Interviewer: What surface does the binder cover on this FMN-dependent NADH-azoreductase from Micrococcales?

The target sequence is MTSLLRIDSSLRTDGSVTRALTGAFADAWEAAGGDVVARDLQSAPLPHLPYFGLHFPASENDPAQWDVARALQNEVIEQVKAADALVIAAPLINYSVPSTLKAWMDYLHVPGVTAAPVPEEGPLAGKPVVIVSPRGAAYDEPGAETRLDHAVPALTALLGDALGMSVEAITVDRTLANLLPELDPAKAETLLDAALAMATQRAAELYAQLS

The starting binder, 73 residues long, is MDFDKIDYSEFIDSLTEEQAIKLALMLGNIDAGPLDDVEKLKEKLKEIFAKKGPKFSRQWLKDMFKYVFGIQV

Computed backbone of the complex, before any changes:
């Protein structure tokens, strides 16, 4: 059965735009006949990666004190390998990814395991990833995304450039419009509705392509 | 470092047994060949680099030198 790995990272569990977007994606995937495996990094965060050596392949000479962290790393990596596609919640927080999502990202890059010398030939090559990235403000101004969004680009560099995955993003701006009238709440509602429809449609399309 | 100017056949010949094993681990596709027969291991490594080396990413090459020699590249 074709499986989706759903990664949530939103600080909020109620009223979260991010969870609504990953939820819409996952619901459409299930409605199409797929399975969803969930990892909620807010409710069950990963510890920070504790040893620099875990960025490299396991060796007989590794200190035994690394064994527990290596086992957790292998579990995280195997979950990604086993999935046919990923949907990843990456709300823009302080110009970057949530800290819990960064901790998850740090487990993934291991030459000889996930990172191949030619990324397009690696074990994750071509695996679809859809990033959902709500952003509190408006990013309409020229150059705003380049200056202020370091969440989607960081994920794309790791998952796409280094690991060879097929990365795309659904962004939705103005999610603080309920608190900040200058963000135009009616426009914010239209943007959210469009993003939910995109998430639903893209999940069904990807499921059809992969099943 | 200019990765394009390295003669990888000579580079691989210069490795200690431990360094050659580390390089093999970085490639991840270690067939049933003997990791403790350093001459056979180096022949396999040279084959891989001759065939695919020009395509290797610069980031992977930097990580390889860091791991094999324990240095920042």
């Amino acid at each position: 059965m074709t499986s989706l790995l759903r990664i949530d990272s939103s600080l909020r569990t109620d009223g979260s735009v991010t969870r609504a977007l990953t939820g819409a994606f996952a619901d459409a995937w299930e409605a199409a006949g797929g399975d969803v495996v969930a990892r909620d990094l807010q409710s069950a965060p990963l510890p920070h990666l504790p040893y620099f050596g875990l960025h490299f392949p396991a060796s007989e000479n590794d200190p035994a004190q690394w064994d527990v962290a290596r086992a957790l790393q292998n579990e995280v990596i195997e979950q990604v390998k086993a999935a046919d596609a990923l949907v990843i919640a990456a709300p823009l927080i302080n110009y970057s990814v949530p800290s819990t999502l960064k901790a998850w990202m740090d487990y993934l890059h291991v030459p000889g395991v996930t990172a191949a010398p030619v990324p397009e030939e690696g074990p994750l090559a071509g695996k679809p990833v859809v990033i959902v990235s709500p952003r509190g403000a408006a990013y309409d101004e020229p150059g705003a995304e380049t200056r202020l969004d370091h969440a989607v680009p960081a994920l794309t560099a790791l998952l796409g450039d280094a690991l060879g995955m097929s990365v795309e993003a659904i962004t939705v701006d103005r999610t603080l419009a309920n608190l900040l009238p200058e963000l135009d709440p009616a426009k914010a509602e239209t943007l959210l509705d469009a993003a939910l429809a995109m998430a639903t449609q893209r999940a069904a399309e990807l499921y059809a392509q992969l099943s | 470092m200019d990765f394009d100017k390295i003669d990888y056949s000579e580079f691989i010949d210069s490795l200690t047994e431990e360094q050659a094993i580390k390089l093999a681990l970085m490639l991840g596709n270690i067939d049933a060949g003997p990791l403790d027969d350093v001459e056979k291991l180096k022949e396999k490594l040279k084959e891989i680099f001759a065939k695919k080396g020009p395509k290797f990413s610069r980031q992977w090459l930097k990580d390889m030198f860091k791991y094999v020699f324990g240095i920042q590249v």

Designer: A mostly nonpolar, loop-rich patch. One stretch of the target carries F52, F56, P57 and S59, and another runs from H109 through P111, G112, A116, P117, V118 and P119 to E121. All structures and binding effects here are computed, not measured.

Interviewer: The starting binder is our baseline. What does K55R/F56M/K66F do to it?

Designer: It is predicted to strengthen binding, and becomes the baseline. In helix 4, the binder's K55 only grazes the target, whereas R55 lies against V118 and forms a salt bridge with E121. The binder's loop residue 56, now methionine, keeps target P117 but loses V118. In helix 5, F66 reaches target F52 as well as the F56 that lysine touched. Both the charge pair and the aromatic packing plausibly contribute, but the swaps arrive together.

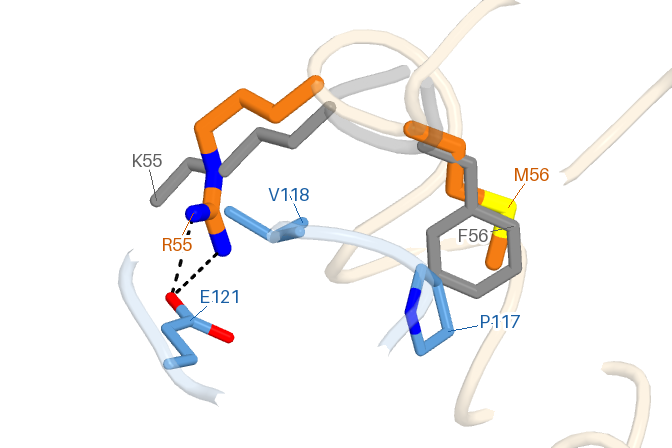
Binder swaps K55R and F56M by target P117, V118 and E121, with old side chains gray, new ones orange and target residues blue. Here and below, any dashes link polar atoms that lie close in one sampled model; the description keeps to bonds found in a majority of the models.

Interviewer: How about L25E/R55F/Q59N?

Designer: That design is expected to hurt binding. Binder F55 retains the contact with target V118 but cannot pair with E121. In helix 2, E25 still meets target P57, though a carboxylate suits that nonpolar ring less than leucine does. Binder N59 merely brushes target H109. The lost salt bridge and misplaced charge are the likely costs.

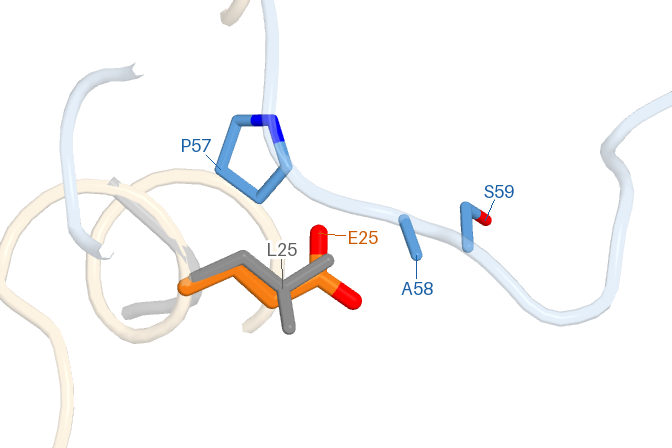
Binder swap L25E beside target P57, A58 and S59.

Interviewer: And R55V/W60G/D63I?

Designer: These are predicted to diminish binding sharply. No reliable bound arrangement emerges, so I can only reason from the baseline. Valine gives up the bridge to target E121, and glycine removes the helix 5 tryptophan that covers target A116 and P117, perhaps loosening that helix too. Binder D63 had only faint contacts to lose.

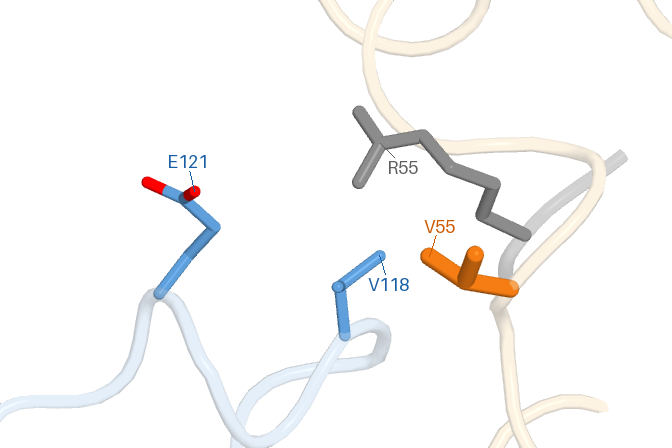
Binder swap R55V with target V118 and E121.

Interviewer: What happens with L27F/G28Y/R55Y?

Designer: They are expected to reduce affinity. Binder F27 rests on target P117 as leucine did, Y28 reaches from its loop to target P123, and binder Y67 gains a hydrogen bond to the target's P57 backbone. But Y55 loses the bridge to E121 and only skims P117 and V118. The additions apparently fail to repay that loss.

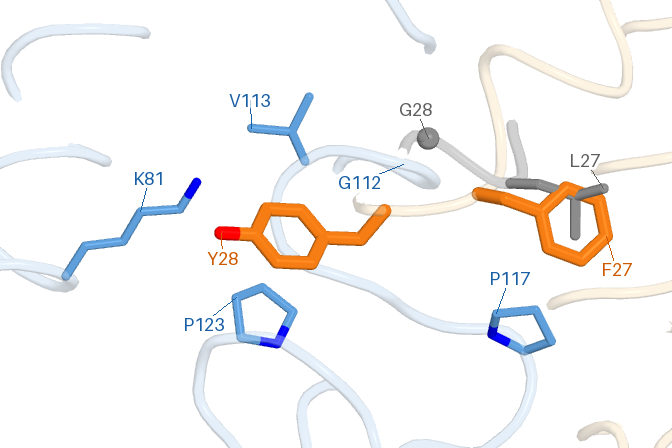
Binder swaps G28Y and L27F among target K81, G112, V113, P117 and P123.

Interviewer: What about M26W/L27T/G28Y?

Designer: Binding is predicted to weaken greatly, and the model cannot place the binder with confidence. In the baseline, helix 2's M26 nestles against target P57 and P111 while its backbone hydrogen-bonds to G112. A bulky, rigid tryptophan may not fit there, though the shorter, polar T27 or the lost flexibility of binder G28 could also matter.

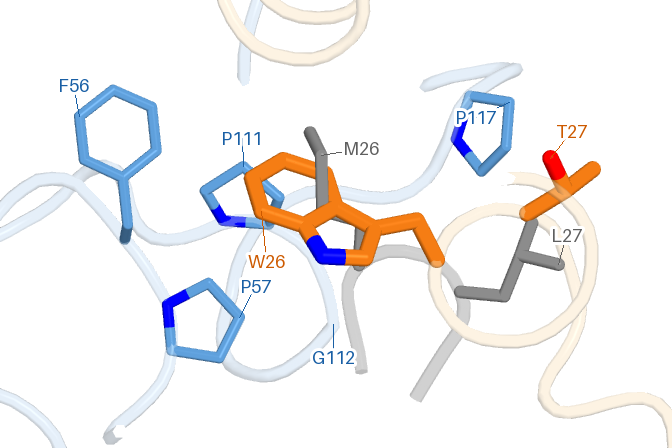
Binder swaps M26W and L27T near target F56, P57, P111, G112 and P117.

Interviewer: How does Q59D/Y67L fare?

Designer: It is expected to hurt a great deal. In helix 5, Y67 spans target F56 and P57, while leucine reaches only F56. Binder position 59 has no lasting contact either way, and binder D63 gains contacts with target H55, F56 and P111. Aromatic rings stack well on proline, so losing this one is a plausible cause, although the added charge at 59 is not ruled out.

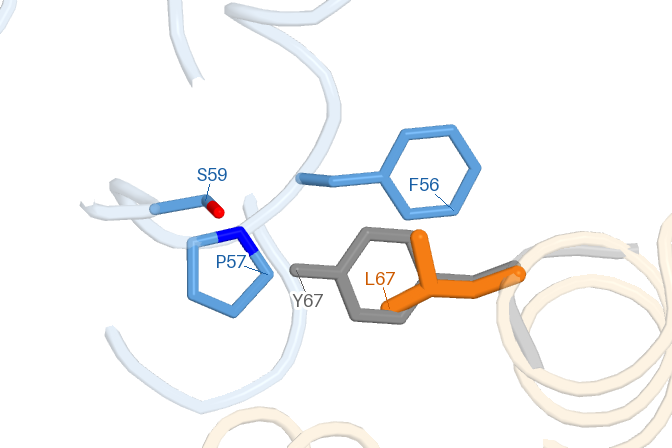
Binder swap Y67L next to target F56, P57 and S59.

Interviewer: And R55Y/M56V?

Designer: This pair is predicted to diminish binding. Binder Y55 still touches target V118, and V56 still touches P117. What disappears is the salt bridge to E121, which suggests that packing alone is not enough at 55.

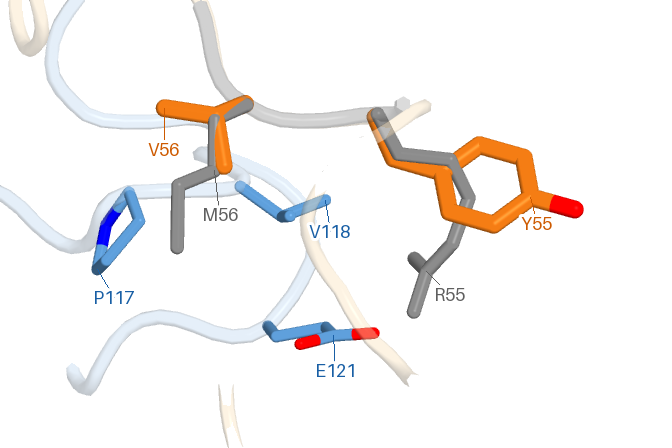
Binder swaps R55Y and M56V with target P117, V118 and E121.

Interviewer: What comes of L27F/R55E/Y67F?

Designer: Expect a steep reduction in affinity. Binder F27 and F67 preserve their predecessors' contacts, and D63 gains one with target F56. E55, however, puts a negative charge close to target E121. Turning attraction into repulsion is the likeliest explanation.

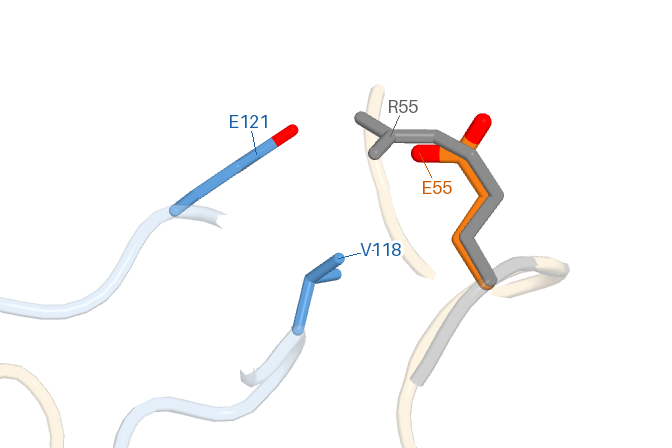
Binder swap R55E facing target V118 and E121.

Interviewer: How about L45M/F65Y?

Designer: The design is predicted to boost binding, so it becomes the baseline. Neither binder position, in helices 4 and 5 respectively, holds a steady contact with the target before or after. The contacts do not explain this gain.

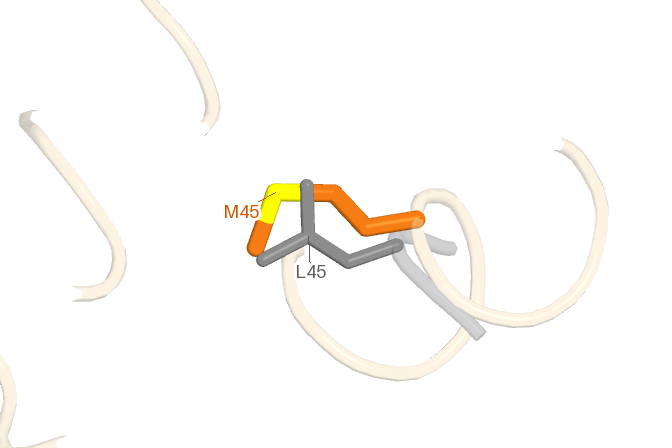
Binder swap L45M, with no target residue near enough to draw.

Interviewer: And R55F/W60P/F66M?

Designer: They are predicted to weaken binding severely, leaving no trustworthy model of the complex. The binder gives up the arginine paired with target E121, the tryptophan on A116 and P117, and the ring against F52 and F56. Proline may also disrupt helix 5, since it lacks a backbone NH. Any of these could be responsible.

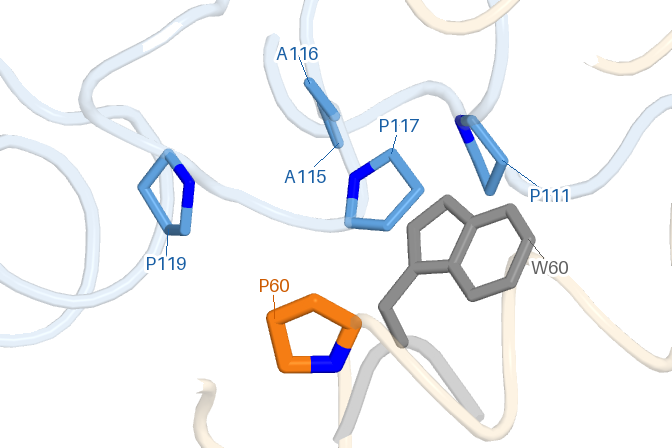
Binder swap W60P near target P111, A115, A116, P117 and P119.

Interviewer: What does L25M/L27D/F66L do?

Designer: It is expected to hurt badly, and how the binder would sit is uncertain. In the baseline, L25 lies on target P57 and S59, L27 lightly touches G112 and P117, and F66 meets F52 and F56. Aspartate would bring charge to a nonpolar spot, and leucine at 66 may cover less of the target's rings.

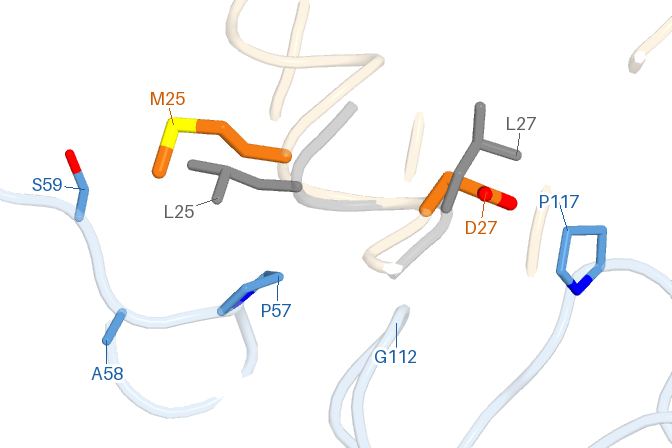
Binder swaps L25M and L27D around target P57, A58, S59, G112 and P117.

Interviewer: What about A32D/V38Q/Y67F?

Designer: Predicted binding is essentially unchanged, and the baseline stays. Binder positions 32 and 38, in helices 3 and 4, make no sustained target contact in either form. F67 sits on target F56 and P57 just as tyrosine does, suggesting the hydroxyl is dispensable.

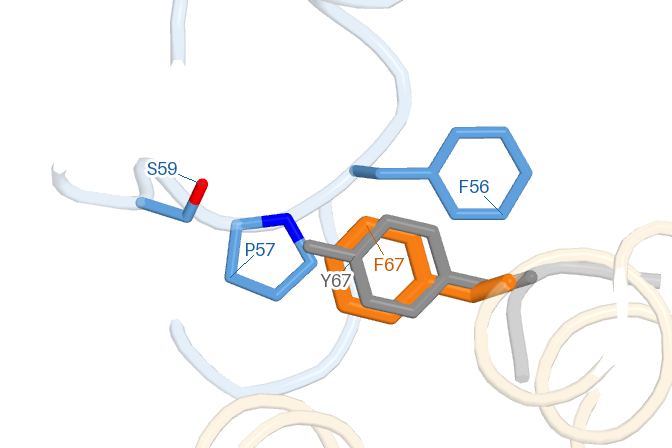
Binder swap Y67F against target F56, P57 and S59.

Interviewer: And M26L/M56F/F66I?

Designer: These are expected to reduce affinity substantially. Binder L26 keeps target P57, P111 and the backbone bond to G112, but loses target F56. I66 loses target F52. Binder L25 also comes off P57 and S59, and Y67 off P57. Restoring phenylalanine at binder 56 regains target V118, but that seems too little to offset the thinner packing around target P57 and F52.

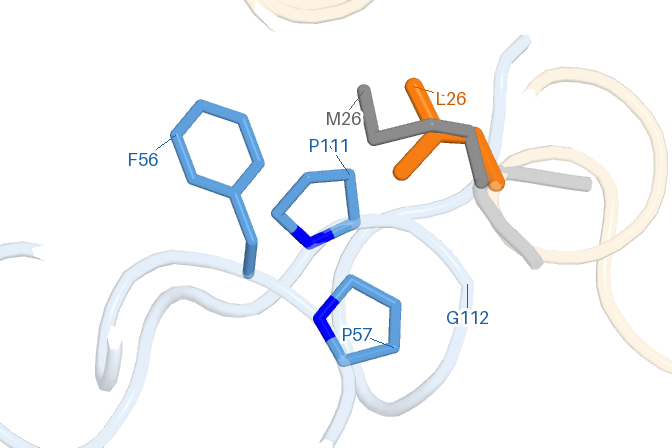
Binder swap M26L with target F56, P57, P111 and G112.

Interviewer: How does F11M/P34L/Y67F do?

Designer: It is expected to enhance affinity, and becomes the baseline. Binder F67 keeps the contacts with target F56 and P57, while positions 11 and 34, in helices 1 and 3, have no steady ones before or after. Replacing proline might stabilize helix 3, but the contacts offer no explanation.

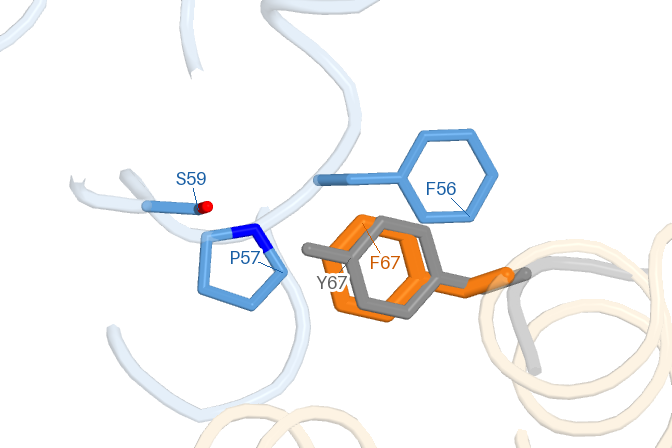
Binder swap Y67F alongside target F56, P57 and S59.

Interviewer: And L25I/L27D/W60L?

Designer: That combination is predicted to diminish binding drastically, with no dependable placement on the target. Leucine offers less surface than W60 for covering target A116 and P117, D27 again introduces charge near G112 and P117, and isoleucine changes the shape that meets P57 and S59. Their effects cannot be separated.

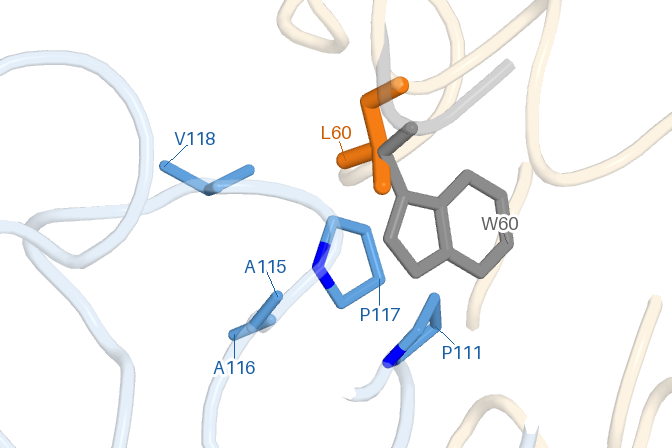
Binder swap W60L, overlaid on the baseline's pose, with target P111, A115, A116, P117 and V118.

Interviewer: Which design comes out best overall?

Designer: The one carrying F11M/P34L/L45M/K55R/F56M/F65Y/K66F/Y67F. It is predicted to bind far more strongly than the start, with a confidently modelled interface.

Its sequence is MDFDKIDYSEMIDSLTEEQAIKLALMLGNIDAGLLDDVEKLKEKMKEIFAKKGPRMSRQWLKDMYFFVFGIQV

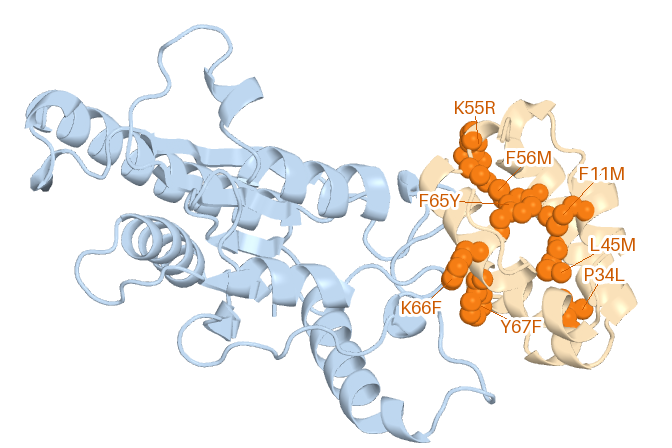
The whole final complex, with the target pale blue, the binder pale orange and side chains that differ from the start as orange spheres.

Interviewer: So what does this target want from a binder?

Designer: The predictions favor broad nonpolar packing with positive charge at one edge. Binder R55 and K52 both lie on target V118 and pair with E121. W60 covers target A116 and P117, helped at P117 by M56 and a backbone hydrogen bond from S57. Binder L25 and M26 fit around target P57, with M26 also meeting P111 and bonding to the G112 backbone. Aromatic rings complete the site: binder F66 against target F52 and F56, and phenylalanine or tyrosine at 67 against F56 and P57.

The predictions disfavor neutral or acidic replacements for binder R55, acids at 25 or 27, replacing M26, and giving up the rings at 60, 66 or 67. Since every design combines swaps, each of these preferences is an inference from the overall pattern.